# Nanobody variants against ribosomal protein uL23

The target was bacterial large ribosomal subunit protein uL23: MKHPTQVIVRPLITEKGTMLRMLHNQYLFEVADDATKIDIKHALKQLYNVDAVKVRTMWVKPKPKRFGMRSQGYTKAWKKAIVTLKPDQTIEDFNL

The starting nanobody, numbered sequentially along its chain, was: QGQLVESGGGLVQPGGSLRLSCADAGDTSQVFYRAWYRQAPGKERELVARIYQNGITEYADFVKGRFTISRDNAKSTLYLQMNSLKPEDTAMYYCARKQTDESAGGLKTYWGQGTRVTVSA

Computed backbone of the complex, before any changes:
């Protein structure tokens, strides 16, 4: 079993993510490449004492890095998780 | 258990700059993120900036590009470069480390003592 801080890399705080959180109690995270949905649920319980009722994962595609008129390589592919919590639960790290 | 020690605060005129430092000699193997918070008189403590173990940074909306958080791993030091300071930035600034605590079974925040920043004409 991976350590929770190795499973949950960071919360993702974007304009779209803020709307999903406010409207649907859905929280976005970057997670480890090999994290399973079960790993993610366990990690969130251990880190934040919250209960994930639904977890979806997807890969975010590599993007070109910008430098003037020339590309300087690509961003790394990473795994994104969309987590739905029980209605009355929140995660404070999303309050910026 | 490491101790967090802030320095670099002081009195500065509007538009000025300060660089805050936070020495953190403790083992960092279970750190989730490091952060700067601030607390103005009569207000609640609020996040200013944080930096994750992978180097990704996040800033409160009120920062709007004026502050930069960074970490020098070789020196075990967290920095906050504060530019274009405004009177509204007057507060006690705290360094923080958020990490797992095996005895508590979750995340715990460790706080420094704070360093005072005063921005006045």
């Amino acid at each position: 079993m991976k350590h929770p801080t190795q499973v949950i890399v960071r919360p993702l705080i974007t304009e779209k993510g803020t709307m999903l959180r406010m409207l649907h109690n859905q929280y976005l995270f970057e997670v480890a490449d090999d994290a399973t949905k079960i790993d993610i649920k366990h990690a969130l319980k251990q880190l934040y004492n919250v209960d994930a009722v639904k977890v979806r994962t997807m890969w975010v595609k590599p993007k070109p890095k910008r430098f003037g008129m020339r590309s300087q390589g690509y961003t790394k592919a990473w795994k994104k998780a969309i987590v739905t919590l029980k209605p009355d639960q929140t995660i404070e790290d999303f309050n910026l | 258990q490491g101790q967090l020690v802030e320095s670099g605060g002081g009195l500065v005129q509007p538009g000025g700059s300060l660089r805050l430092s936070c020495a953190d000699a403790g083992d960092t193997s279970q750190v989730f993120y490091r952060a700067w918070y601030r607390q103005a008189p009569g207000k609640e403590r609020e996040l200013v900036a944080r930096i994750y173990q992978n180097g990704i940074t996040e800033y409160a909306d009120f920062v709007k590009g004026r502050f930069t958080i960074s970490r020098d791993n070789a020196k075990s030091t967290l920095y906050l470069q504060m530019n274009s300071l405004k009177p509204e930035d007057t507060a006690m600034y705290y360094c923080a480390r958020k990490q797992t605590d095996e005895s508590a079974g979750g995340l715990k925040t460790y706080w420094g003592q704070g360093t005072r920043v005063t921005v006045s004409a």

Every structure and outcome here was predicted by computer, and none was measured in an experiment.

Step 1. With threonine in place of Phe32 in the nanobody's CDR1, the modelled interface deteriorated. The phenyl ring had rested against the target's Thr5 and Ile8, whereas the variant could not be placed reliably on the target. A small, polar side chain probably could not supply the same nonpolar surface.

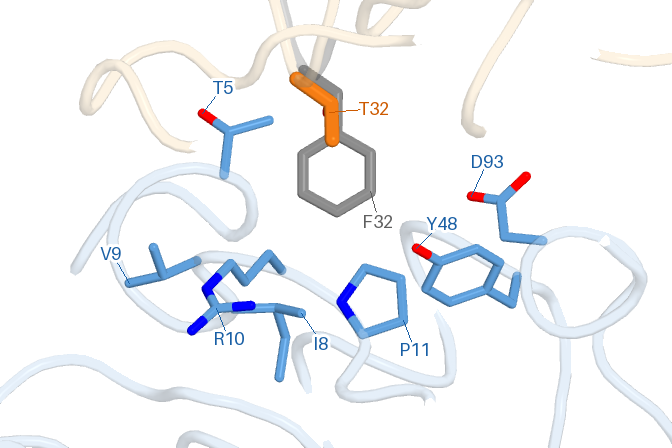
Threonine (orange) in place of Phe32 (gray), with target residues including Thr5 and Ile8 in blue. Only one of the repeated predictions is pictured each time, with dashes for its possible hydrogen bonds; a bond that most other predictions lack is treated as absent in the text.

Step 2. Tyrosine in place of Phe32 made a poorer predicted binder. Although the ring was retained, no convincing complex emerged. The added hydroxyl may have been too bulky or too polar for the space beside the target's Thr5 and Ile8.

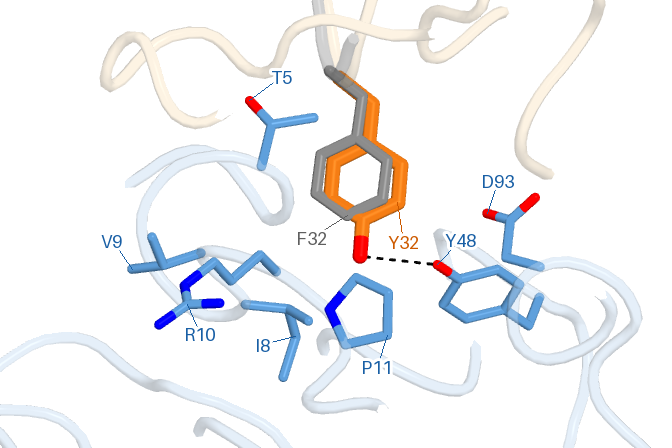
Tyrosine in place of Phe32, near the target's Thr5, Ile8 and Tyr48.

Step 3. Phenylalanine in place of Arg50 in CDR2 weakened predicted binding. The arginine had formed a salt bridge with the target's Asp93 and a hydrogen bond to its backbone. A phenyl ring can do neither, which may explain why the variant had no dependable binding position.

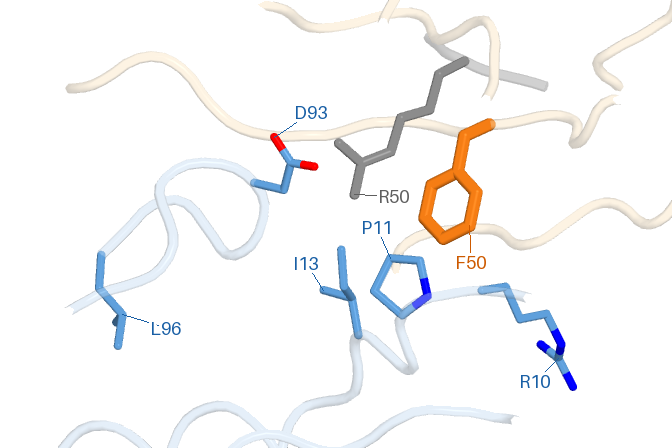
Phenylalanine in place of Arg50, with the target's Ile13, Asp93 and Leu96.

Step 4. Asparagine in place of Tyr33 in CDR1 gave a poorer predicted binder. Tyrosine had both lain against the target's Asp93 and hydrogen-bonded to it, and without it the arrangement of the complex became uncertain. Asparagine can form hydrogen bonds too, but probably lacked the necessary reach and surface.

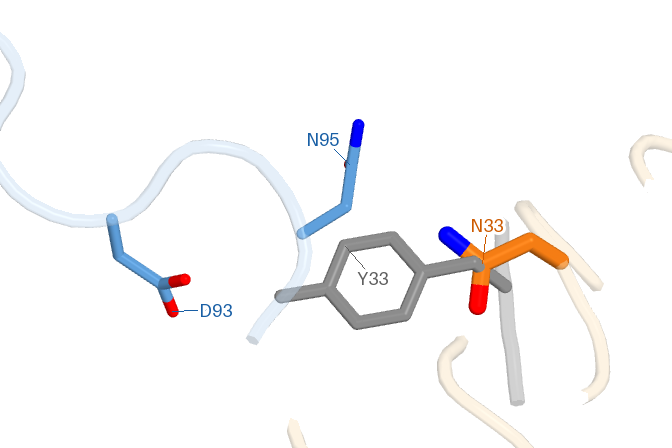
Asparagine in place of Tyr33, with the target's Asp93 and Asn95.

Step 5. With valine in place of Phe32, predicted binding was weaker. No trustworthy complex was obtained, so nonpolar character alone appeared insufficient to replace the ring against the target's Thr5 and Ile8.

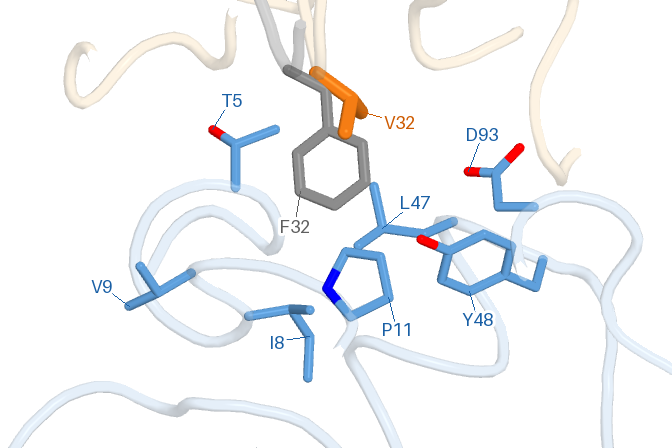
Valine in place of Phe32, among the target's Thr5, Ile8, Leu47 and Tyr48.

Step 6. Tyrosine in place of Thr100 and serine in place of Gly106 entered CDR3 together, and the modelled interface deteriorated. Thr100 had only grazed the target's Thr5 and Leu47, as Gly106 had its Gln46 and Leu47. The variant's placement was too uncertain to reveal new contacts, and neither substitution could be blamed individually. The starting design remained the parent sequence.

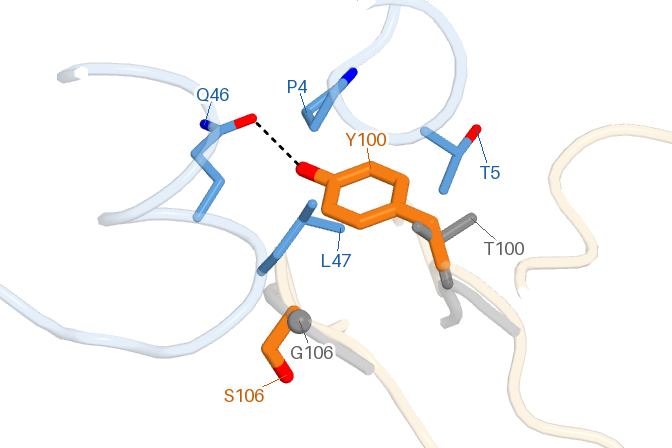
Tyrosine in place of Thr100 and serine in place of Gly106, with the target's Pro4, Thr5, Gln46 and Leu47.

Step 7. Phenylalanine in place of Tyr52 in CDR2, together with proline in place of Gly105 in CDR3, made a far better predicted binder. The ring at position 52 still lay against the target's Arg10 and Pro11. Where glycine had merely brushed the target's Gln46, proline sat against its Asn49, and the nanobody's Phe32 gained contact with the target's Leu47 and Tyr48. Proline restricts backbone motion and may have steadied the loop, although this step did not separate the substitutions. Both passed into the parent sequence.

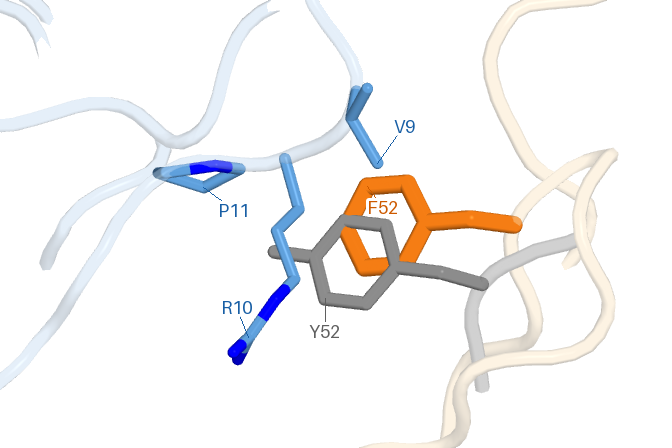
Phenylalanine in place of Tyr52, beside the target's Val9, Arg10 and Pro11.

Step 8. Tyrosine in place of Gly106 led to weaker predicted binding. The backbone hydrogen bond from this position to the target's Gln46 survived, and the new ring reached its Asn49. However, the nanobody's Pro105 lost contact with that asparagine, and Phe32 lost the target's Leu47 and Tyr48. The large side chain seemed to win its contact at the expense of existing ones.

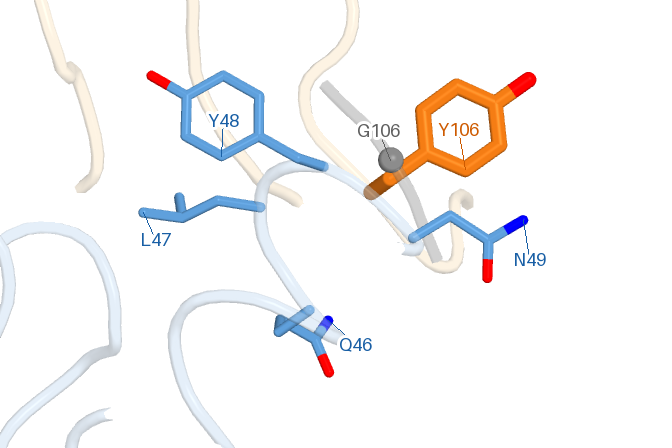
Tyrosine in place of Gly106, alongside target residues Gln46 to Asn49.

Step 9. With aspartate in place of Ile56 in CDR2, the modelled interface improved. Isoleucine had simply touched the target's Arg10, while aspartate kept that contact and added a salt bridge. The attraction apparently outweighed both the nearby negative charge of the target's Glu30 and a lost contact between the nanobody's Glu58 and the target's Leu96. Asp56 joined the parent sequence.

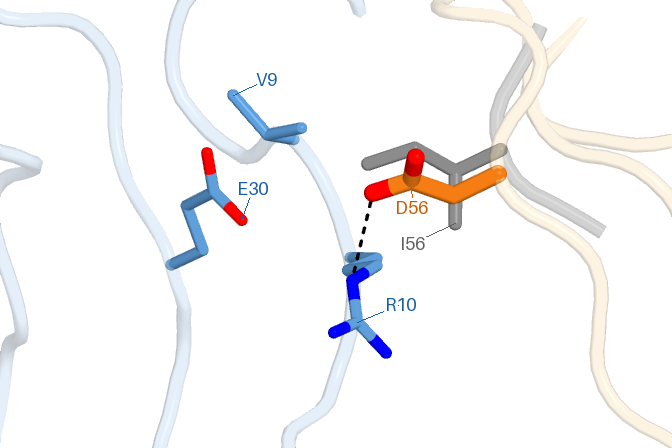
Aspartate in place of Ile56, with the target's Val9, Arg10 and Glu30.

Step 10. Alanine in place of Tyr33 made predicted binding much weaker. Tyrosine's hydrogen bond and packing with the target's Asp93 disappeared, and alanine found no lasting contact. The nanobody's Arg50 also lost its bonds to Asp93, hydrogen-bonding instead to the backbone of the target's Leu96. New contacts, including a salt bridge from the nanobody's Lys98 to Asp93, did not compensate. Tyr33 may therefore have helped keep Arg50 and its partner aligned.

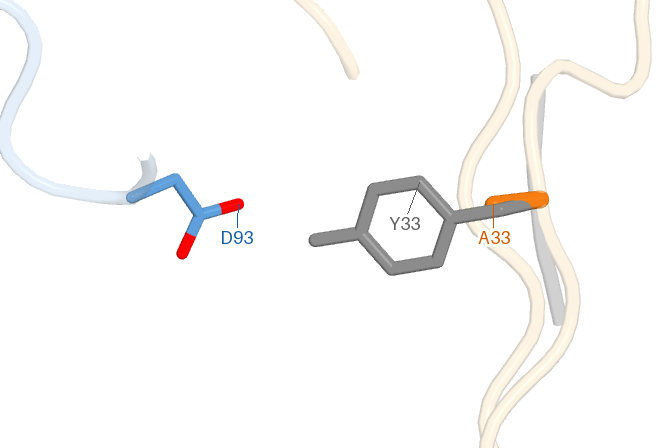
Alanine in place of Tyr33, shown with the target's Asp93.

Step 11. Tyrosine in place of Thr100, this time alone, produced a poorer predicted binder. Threonine had skimmed the target's His3, Thr5, Gln46 and Leu47, while tyrosine settled against Pro4, Gln46 and Leu47. The nanobody's Lys98 also gained a salt bridge to the target's Asp93. These contacts did not explain the decline.

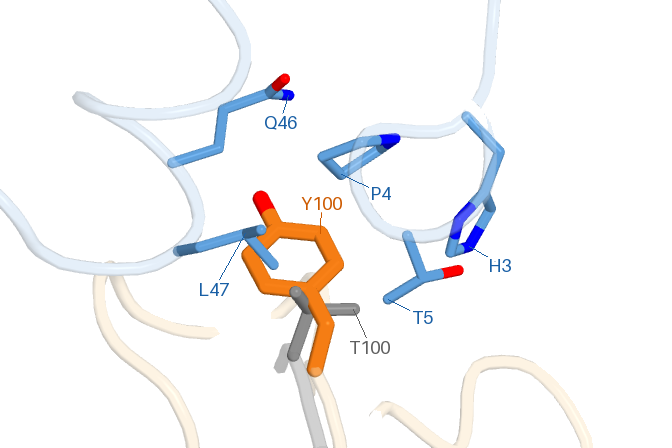
Tyrosine in place of Thr100, near the target's His3, Pro4, Gln46 and Leu47.

Step 12. Valine in place of Phe32 was tried on the updated parent sequence, and the modelled interface deteriorated sharply. By now the ring spanned the target's Thr5, Ile8, Leu47 and Tyr48, and with valine there was again no credible binding position. The intervening substitutions had evidently not made the ring dispensable.

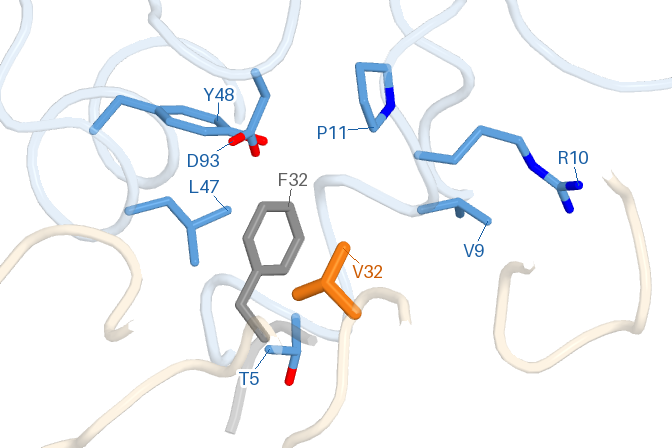
Valine in place of Phe32, with the target's Thr5, Pro11, Leu47 and Tyr48.

Step 13. Threonine in place of Pro105 weakened predicted binding. Both residues touched the target's Asn49, and the nanobody's own Leu47, in the framework, gained contact with the target's Leu96. The contacts thus offered no clear cause, though the result fitted the idea that proline's rigidity mattered.

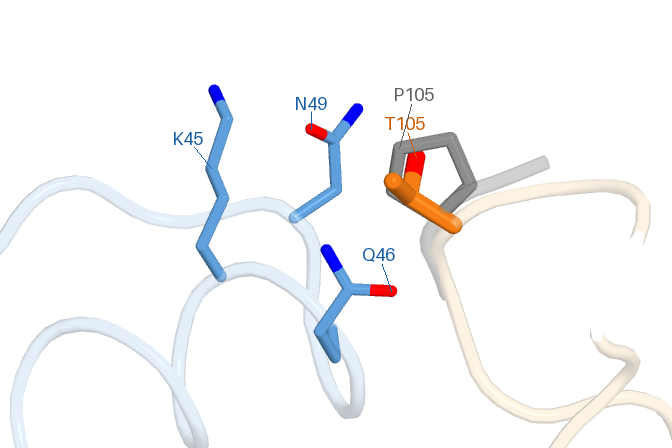
Threonine in place of Pro105, beside the target's Lys45, Gln46 and Asn49.

Step 14. Tyrosine in place of Phe52, a return to the starting residue, gave stronger predicted binding. Either ring lay against the target's Arg10 and Pro11, but with tyrosine the nanobody's Arg50 gained packing against the target's Asp93, as did its Glu58 against Arg10. The hydroxyl may have helped indirectly through these neighbours. This also pointed to proline as the likelier source of the gain in step 7, although position 56 had changed since then. The variant became the parent sequence.

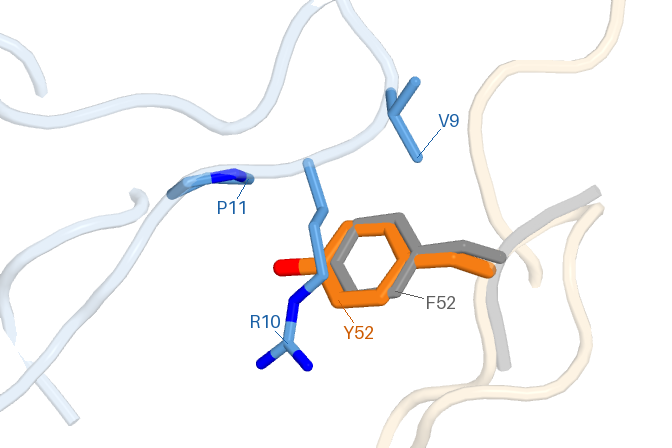
Tyrosine in place of Phe52, with the target's Val9, Arg10 and Pro11.

Step 15. Serine in place of Asp56, combined with phenylalanine in place of Leu107 in CDR3, made a far poorer predicted binder. Serine still touched the target's Arg10, but offered a hydrogen bond instead of a salt bridge, and the nanobody's Glu58 no longer packed there. Phenylalanine kept leucine's contacts with the target's Leu47 and Tyr48 but lost the backbone hydrogen bond to Leu47, while the nanobody's Phe32 lost both residues. New salt bridges from Lys98 to the target's Glu92 and Asp93 did not make up the difference. Either substitution, or both, could have been responsible.

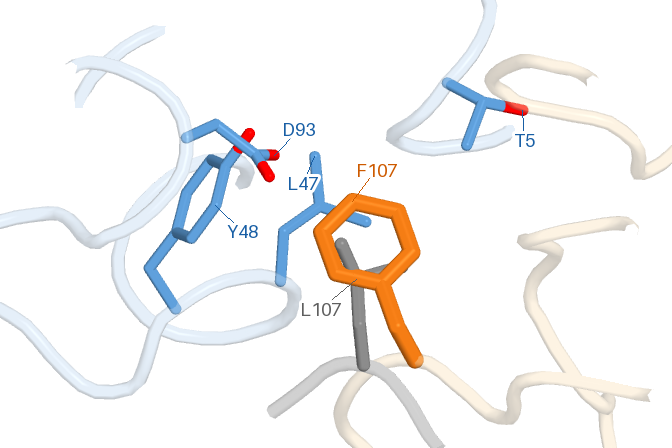
Phenylalanine in place of Leu107, among the target's Thr5, Leu47, Tyr48 and Asp93.

Step 16. With tryptophan in place of Leu107, predicted binding was much weaker. The indole touched the target's Leu47 and Tyr48 and hydrogen-bonded to the latter, but the backbone hydrogen bond to Leu47 was gone. Despite some new contacts elsewhere, the nanobody's Phe32 lost the target's Thr5 and Leu47, and its Gln30 lost the target's His3. A bulky ring here probably crowded the patch shared with Phe32.

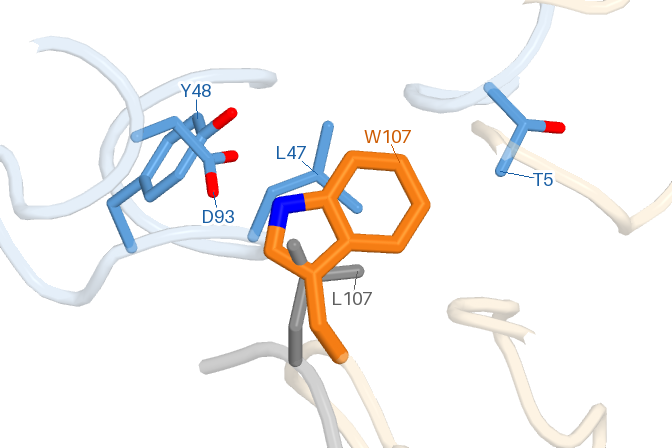
Tryptophan in place of Leu107, with the target's Thr5, Leu47, Tyr48 and Asp93.

The best design came from step 14 and was a far better predicted binder than the start, with a confidently modelled interface. It carried aspartate in place of Ile56 and proline in place of Gly105: QGQLVESGGGLVQPGGSLRLSCADAGDTSQVFYRAWYRQAPGKERELVARIYQNGDTEYADFVKGRFTISRDNAKSTLYLQMNSLKPEDTAMYYCARKQTDESAPGLKTYWGQGTRVTVSA

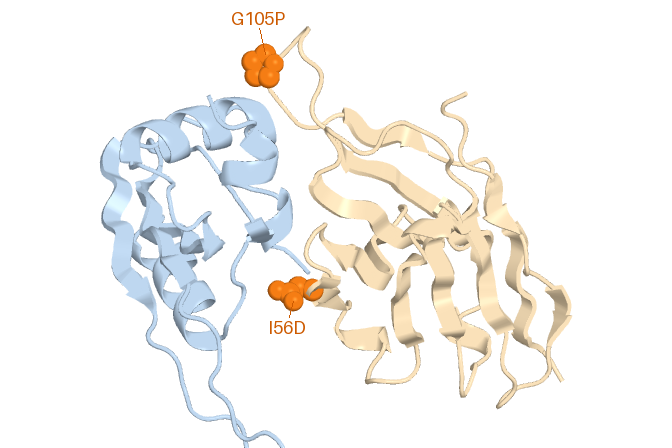
The whole final complex, with the target in pale blue, the nanobody in pale orange and the side chains that differ from the start as orange spheres.

Overall, the predictions favored a nanobody with phenylalanine at position 32, spanning the target's Thr5, Ile8, Leu47 and Tyr48, and leucine at 107 sharing part of that patch. At the target's Asp93, they favored the hydrogen-bonding ring of Tyr33 and the positive charge of Arg50. At its Arg10, they favored tyrosine at 52 and a negative charge at 56, accompanied by a salt bridge from the nanobody's Glu58. In CDR3, the preferred combination was a rigid proline at 105 followed by a small glycine, with the backbones of residues 106 and 107 hydrogen-bonded to the target's Gln46 and Leu47.

The substitutions to avoid, by the same predictions, were smaller side chains at 32 or 33, an added hydroxyl at 32, and the aromatic rings tried at 50, 100, 106 and 107. Extra contacts alone did not ensure stronger predicted binding, particularly when they came at the cost of Phe32's packing or the backbone pairing of CDR3.